The starting design is a 91-residue minibinder whose two helices lie along a helical stretch of its target, a SlyX homolog from Alteromonadaceae.

Target sequence: MNQQELESVIERLETKLAFQEDTIEQLNLALQSQQSQLETLEHQFKLIRAKLFEGDGSAAVAPQEQETPPPHY

Starting binder sequence: SQLEKNVEKVKKLIETIEKQARTLKKFAELYDEYSKIHKELAKKGLLENPKEAAELLESIKKQLEKAMKENKQNKKIGEKALKEMLKDLAQ

Predicted structure:
Amino acid sequence: MNQQELESVIERLETKLAFQEDTIEQLNLALQSQQSQLETLEHQFKLIRAKLFEGDGSAAVAPQEQETPPPHY
Amino acid sequence: SQLEKNVEKVKKLIETIEKQARTLKKFAELYDEYSKIHKELAKKGLLENPKEAAELLESIKKQLEKAMKENKQNKKIGEKALKEMLKDLAQ
Repeated sequence: MNQQELESVIERLETKLAFQEDTIEQLNLALQSQQSQLETLEHQFKLIRAKLFEGDGSAAVAPQEQETPPPHY
Repeated sequence: SQLEKNVEKVKKLIETIEKQARTLKKFAELYDEYSKIHKELAKKGLLENPKEAAELLESIKKQLEKAMKENKQNKKIGEKALKEMLKDLAQ
């Protein structure tokens, strides 16, 4: 294998590695977005449960809130 | 070394895939909760009064279905990338 062929192989490997790094980065960004979506959905469930007890009319037991910080991402 | 960097990338990708699976499980648990609430509202005739609850419930359903579909698609991308990286390391 001459120097030109070796340099071509190295460039091809470097391009493949850069593509893999980009793919991992994109997946992590999507994961962060989904963790935010999950937090939003959990909040919307709290609203629905409040309306369910309000509409039930018996409100015998309101959900006891656990005093915690907002969900972690 | 480049080998150490590649092993670290594989470890981070595995962690990402594991977090994706845990996130999907949480979405699935919320979908089950949606189904239970929907049944309760229908049984009590509350899907029409209050309308806000029915609208919010429909929005929650759509968001859950979209999020689970996207999570499954992203997990496939991650698993494909992991397979390729492990194949490269074996060489």

The binder's first helix runs past target I24, L27, L31, L38 and F45 to L52, and its second returns alongside, ending near target K16 and Q20. Nothing here is measured: every structure and outcome is a computer prediction. Each variant makes one substitution in the binder and is compared with the reference, the best design up to that point.

Does predicted binding rise after M85→E? No, it falls sharply. Binder M85 packs against target Q20 and I24, whereas the glutamate variant cannot be placed on the target with confidence. A short, charged side chain is probably a poor replacement for flexible, nonpolar methionine beside an isoleucine.

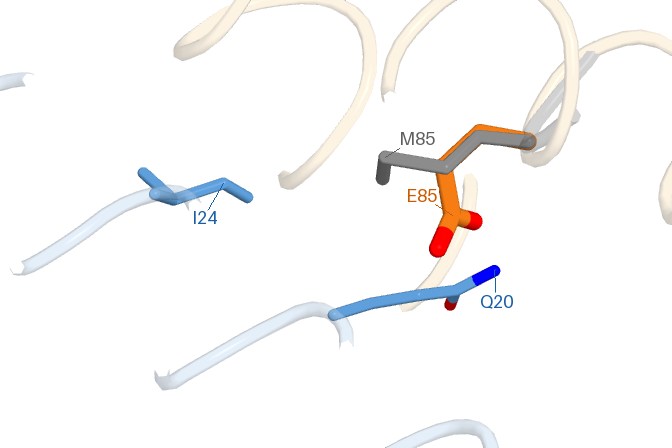
M85→E on the reference pose near target Q20 and I24, with the old side chain gray, the new one orange and target residues blue. Throughout, dashed lines are the polar contacts of just the one model drawn; the text follows the consensus of the predictions, so the two can differ.

If the reference acquires E33→D, which way does modelled binding move? Steeply downward, most likely. Binder E33 rests on target F45 and forms a salt bridge with R49, but with aspartate no reliable complex emerges. The charge is unchanged, so the cause may be shorter reach or aspartate's weaker tendency to form a helix.

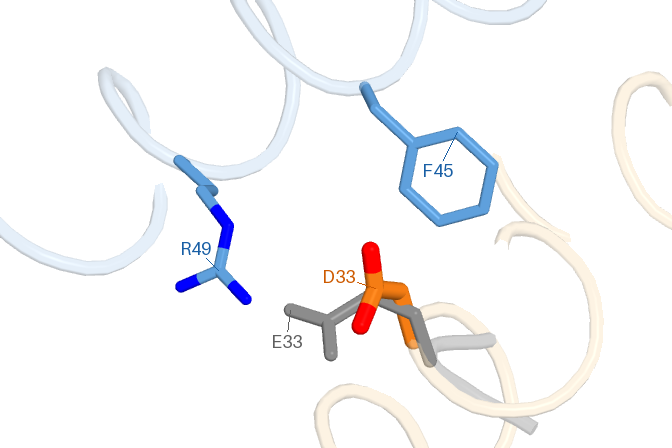
E33→D on the reference pose, with target F45 and R49.

Is E84→N expected to raise binding? It isn't; binding is flat. Binder E84 only grazes target K16, and asparagine makes no lasting contact. The negative charge apparently contributes little here, even near a lysine.

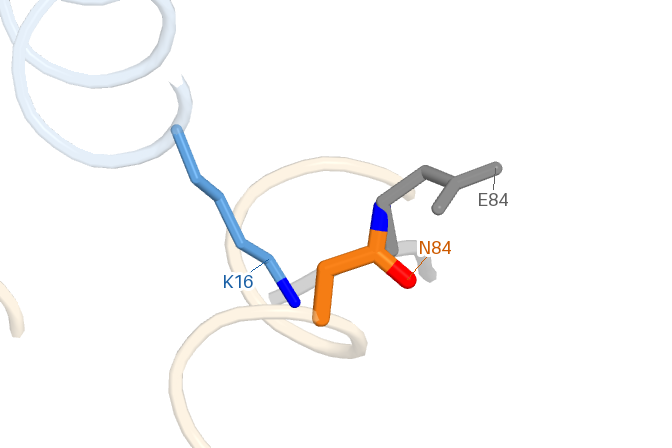
E84→N beside target K16.

Suppose E52→N is swapped in: is that an upgrade for predicted binding? No, more of a wash. Neither side chain at binder position 52 engages the target consistently in this pose. Neighboring binder A53 picks up packing against target L52, to no evident benefit.

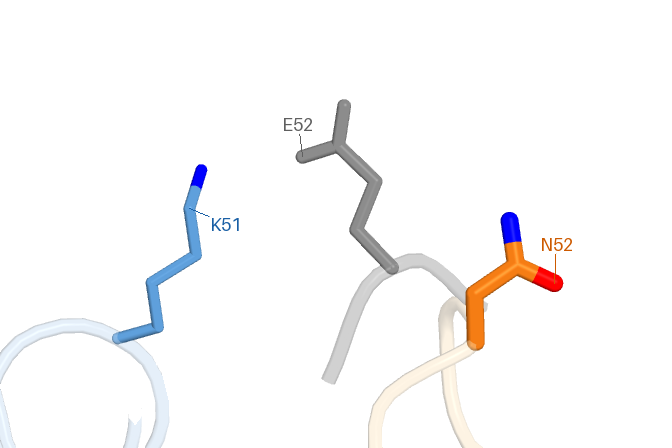
E52→N near target K51.

For computed binding, is the G78→Y variant an upgrade or a downgrade? A downgrade. Binder G78 just brushes target L27, while tyrosine packs on it and hydrogen bonds to N28 and the backbone of both residues. The pose shifts, and despite new contacts elsewhere, binder T16 loses target L27 and N28, and binder I37 loses target I48. The large ring seems to win its contacts by displacing existing ones.

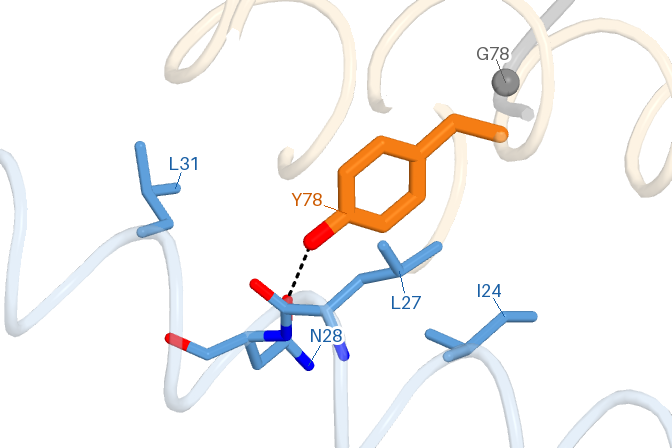
G78→Y among target I24, L27, N28 and L31.

Does modelled binding rise after F27→L? Yes, it rises. Binder F27 packs on target Q34, L38 and L41, and leucine keeps only L38. Elsewhere, however, binder T23 meets target Q34, binder E40 meets target L52, and binder L41 meets target I48. A smaller hydrophobic side chain may let the helices settle together better along their length. This variant becomes the reference.

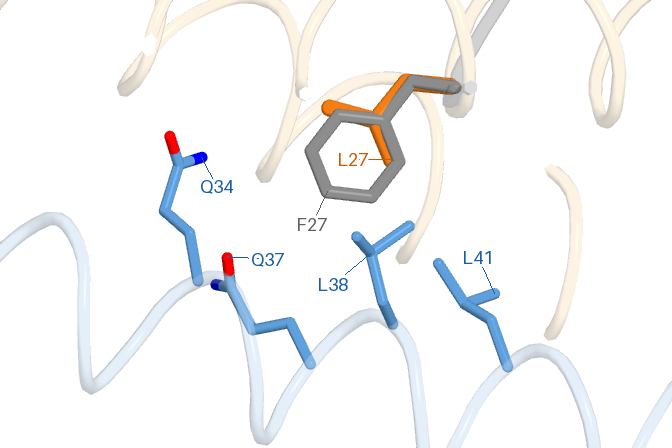
F27→L with target Q34, Q37, L38 and L41.

If the reference acquires D88→E, where does predicted binding go? Probably nowhere; it stays flat. Binder D88 forms a salt bridge with target K16 and a hydrogen bond with Q20. The longer glutamate retains only the hydrogen bond, which suggests that this salt bridge near the binder's end is dispensable.

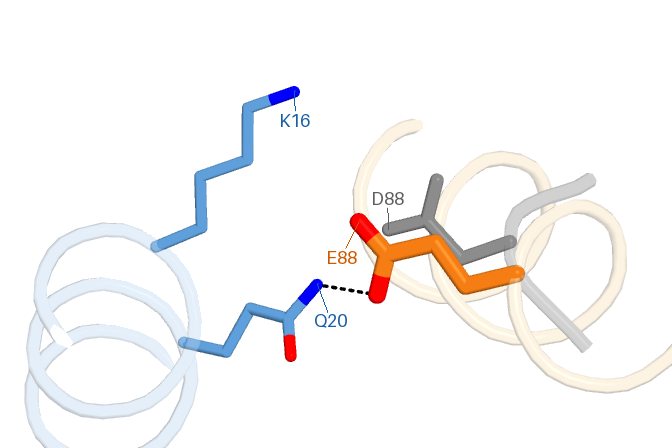
D88→E with target K16 and Q20.

Is E52→L expected to raise binding? It isn't; it lowers it greatly. In the present reference, which carries F27→L, binder E52 packs against target K51 and forms a salt bridge with it. Leucine cannot pair with that charge, and the variant's position on the target becomes uncertain. Asparagine was tolerated before this bridge appeared, so the loss could reflect either the bridge's new role or a general need for polarity here.

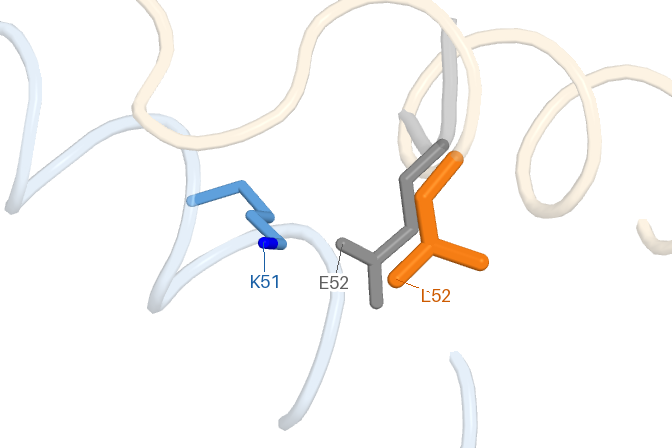
E52→L on the reference pose, beside target K51.

Suppose H38→F is swapped in: does that upgrade computed binding? Yes, an upgrade. Binder H38 has no stable contact with the target, whereas phenylalanine packs on target L52, a natural partner for a nonpolar ring. The pose also shifts. Binder Q2 hydrogen bonds to target E21, and binder N6 hydrogen bonds to target Q20 and packs on I24. Meanwhile, binder K9 gives up its packing and salt bridge with target E21, and binder T16 leaves target L27. The gain may come from both the new ring contact and the realignment. The reference now carries F27→L and H38→F.

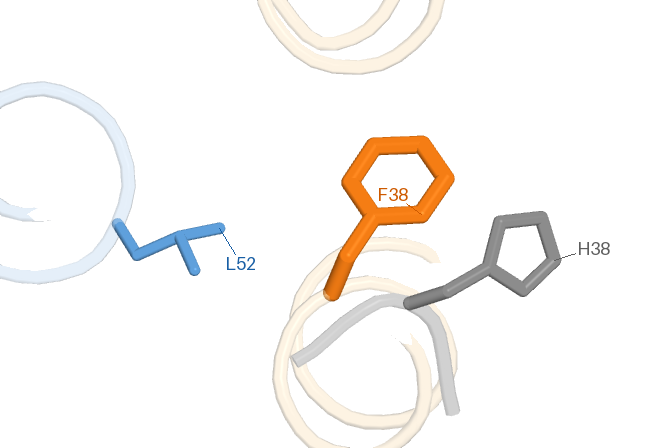
H38→F beside target L52, with the previous binder overlaid on the new pose.

For predicted binding, is the L13→N variant an upgrade or a downgrade? A downgrade. Binder L13 nestles among target I24, L27, N28 and L31. Asparagine keeps only I24 and adds a hydrogen bond to target Q20. The pose moves, with binder Q2 and N6 abandoning their partners for residues nearer the target's N-terminus. A polar amide is likely ill suited to this largely hydrophobic patch.

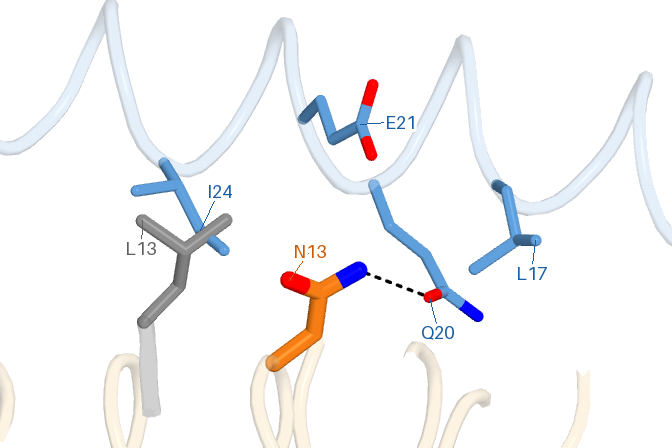
L13→N with target L17, Q20, E21 and I24, the previous binder overlaid on the new pose.

Does computed binding rise after L64→I? No, it stays flat. Binder L64 packs on target L41, and isoleucine touches F45 as well, while binder L27 loses contact with target E42. These equally sized hydrophobic residues appear to serve about equally well.

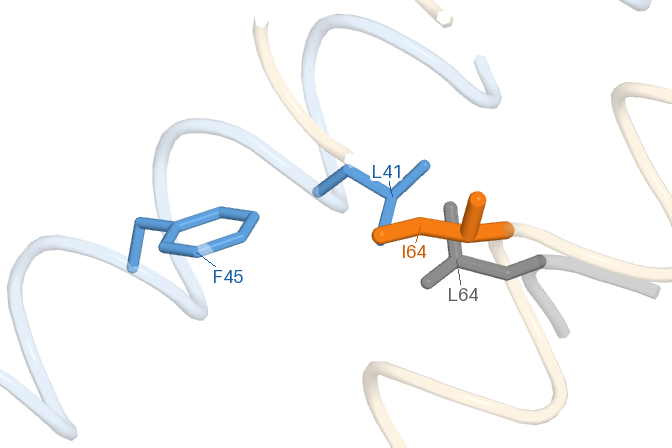
L64→I with target L41 and F45.

If the reference acquires V10→L, which direction does modelled binding take? Most likely none; it holds level. Binder V10 packs on target I24, but leucine merely skims target L27, and binder I77 loses its packing on that same residue. The extra bulk brings no apparent reward, and the lost contacts little cost.

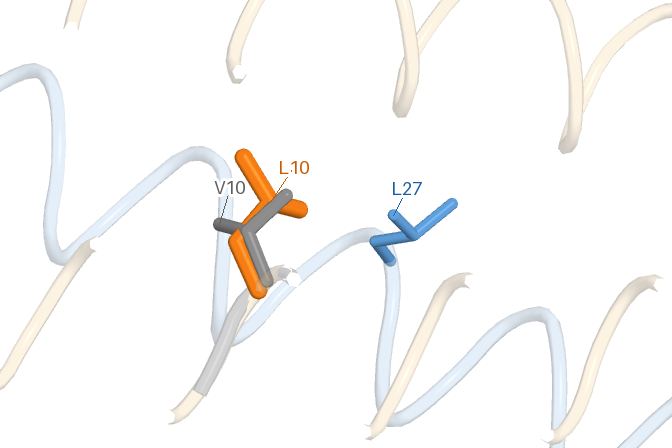
V10→L near target L27, with the previous binder overlaid on the new pose.

Is L13→V expected to raise binding? It isn't; binding is about the same. Valine keeps leucine's contacts with target L27 and L31 but not those with I24 and N28. Binder I17 and N74 also lose target L27, and binder Q20 loses its hydrogen bond to target Q35. Set beside the asparagine result, this suggests that hydrophobicity matters more than exact size at position 13.

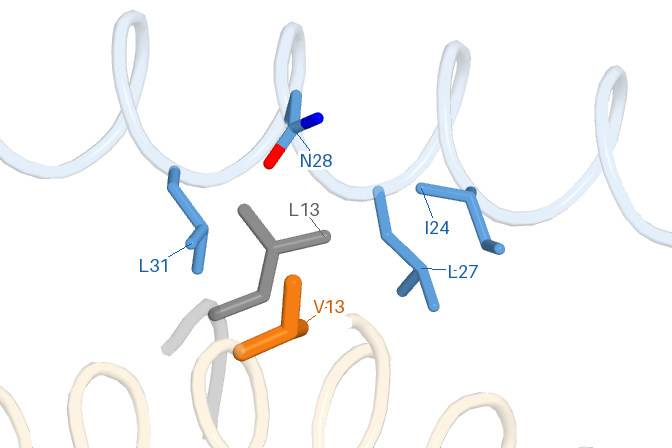
L13→V among target I24, L27, N28 and L31.

Suppose F38→W is swapped in: is that an upgrade for modelled binding? No, a large downgrade. Binder F38 packs on target L52, but the tryptophan variant finds no dependable placement. Since phenylalanine also outdoes histidine, an aromatic ring alone is evidently not enough. The site may need one that is both compact and nonpolar.

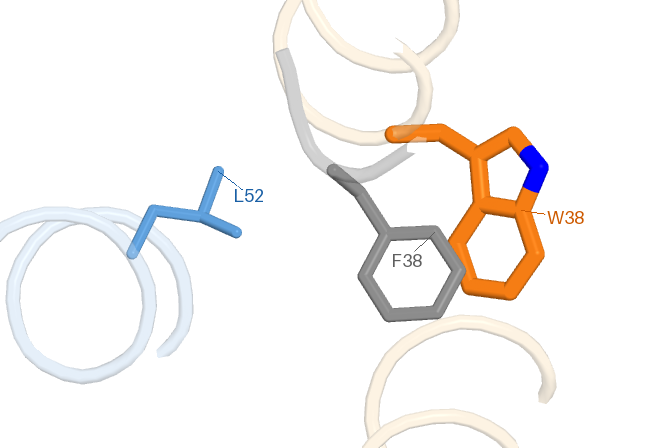
F38→W on the reference pose, beside target L52.

For expected binding, is the I60→V variant an upgrade or a downgrade? Neither; a sideways move. Both side chains at binder position 60 pack on target Q44, F45 and I48. Binder I37 gains target L52, while binder L56 loses target K51. Valine, branched like isoleucine but a carbon smaller, seems sufficient for this patch.

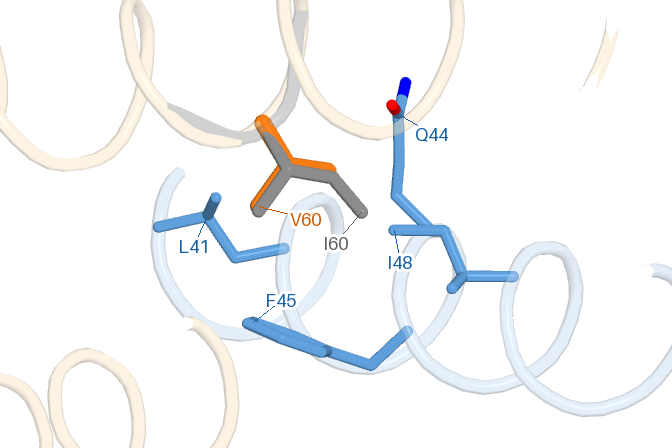
I60→V with target L41, Q44, F45 and I48, the previous binder overlaid on the new pose.

Does predicted binding rise after E70→M? No, it stays flat. Binder E70 hydrogen bonds to target Q37, whereas methionine lies against target A30, S33 and Q34. On this fairly polar surface, packing and hydrogen bonding appear to be an even trade.

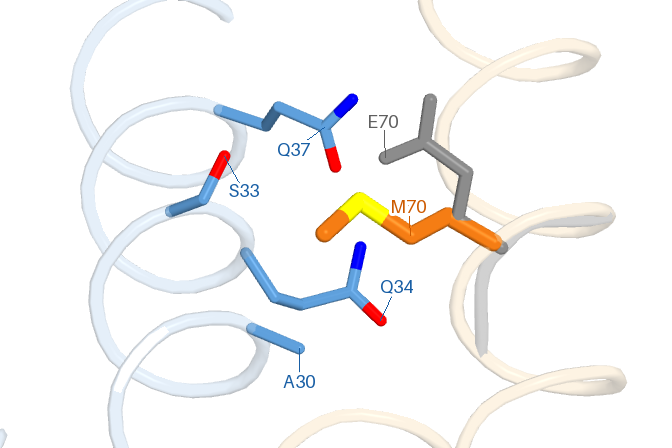
E70→M with target A30, S33, Q34 and Q37, the previous binder overlaid on the new pose.

The best design overall carries F27→L and H38→F. It is predicted to bind far better than the starting design, and its interface is modelled with confidence.

Final binder sequence: SQLEKNVEKVKKLIETIEKQARTLKKLAELYDEYSKIFKELAKKGLLENPKEAAELLESIKKQLEKAMKENKQNKKIGEKALKEMLKDLAQ

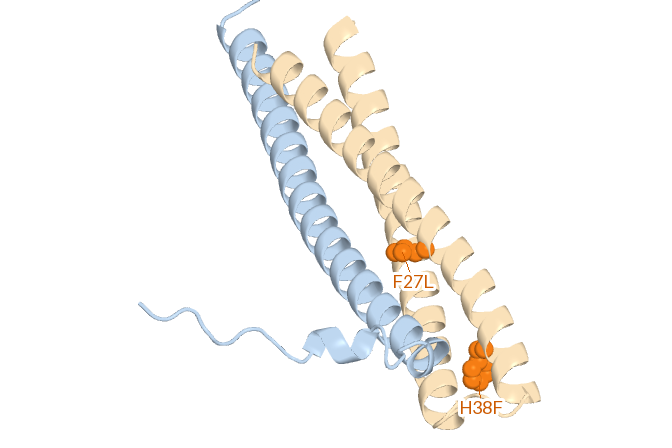
The final complex, with the target pale blue, the binder pale orange and the side chains that differ from the start as orange spheres.

For this target, the predictions favor a long, well-fitted hydrophobic seam. Toward one end, binder L13 covers target I24, L27 and L31, and binder M85 covers target Q20 and I24. Both appear to need nonpolar side chains, though valine suffices at 13. In the middle, binder position 27 does better with leucine than phenylalanine and finishes against target L41, E42 and F45. Nearby, binder positions 60 and 64 accept similar branched hydrophobic residues. At the other end, binder Y34, itself never varied, spans target F45 to F53, and position 38 does best with phenylalanine against target L52.

Among polar residues, the predictions favor keeping binder E52 opposite target K51. They also favor glutamate over aspartate at binder 33, tested only in the starting pose, where it pairs with target R49. Binder positions 70, 84 and 88 tolerate the substitutions tried. What they disfavor is asparagine at 13, glutamate at 85, leucine at 52, and too much bulk, as with tryptophan at 38 or tyrosine at 78. A side chain's fit within the whole interface seems to matter more than how many contacts it makes itself.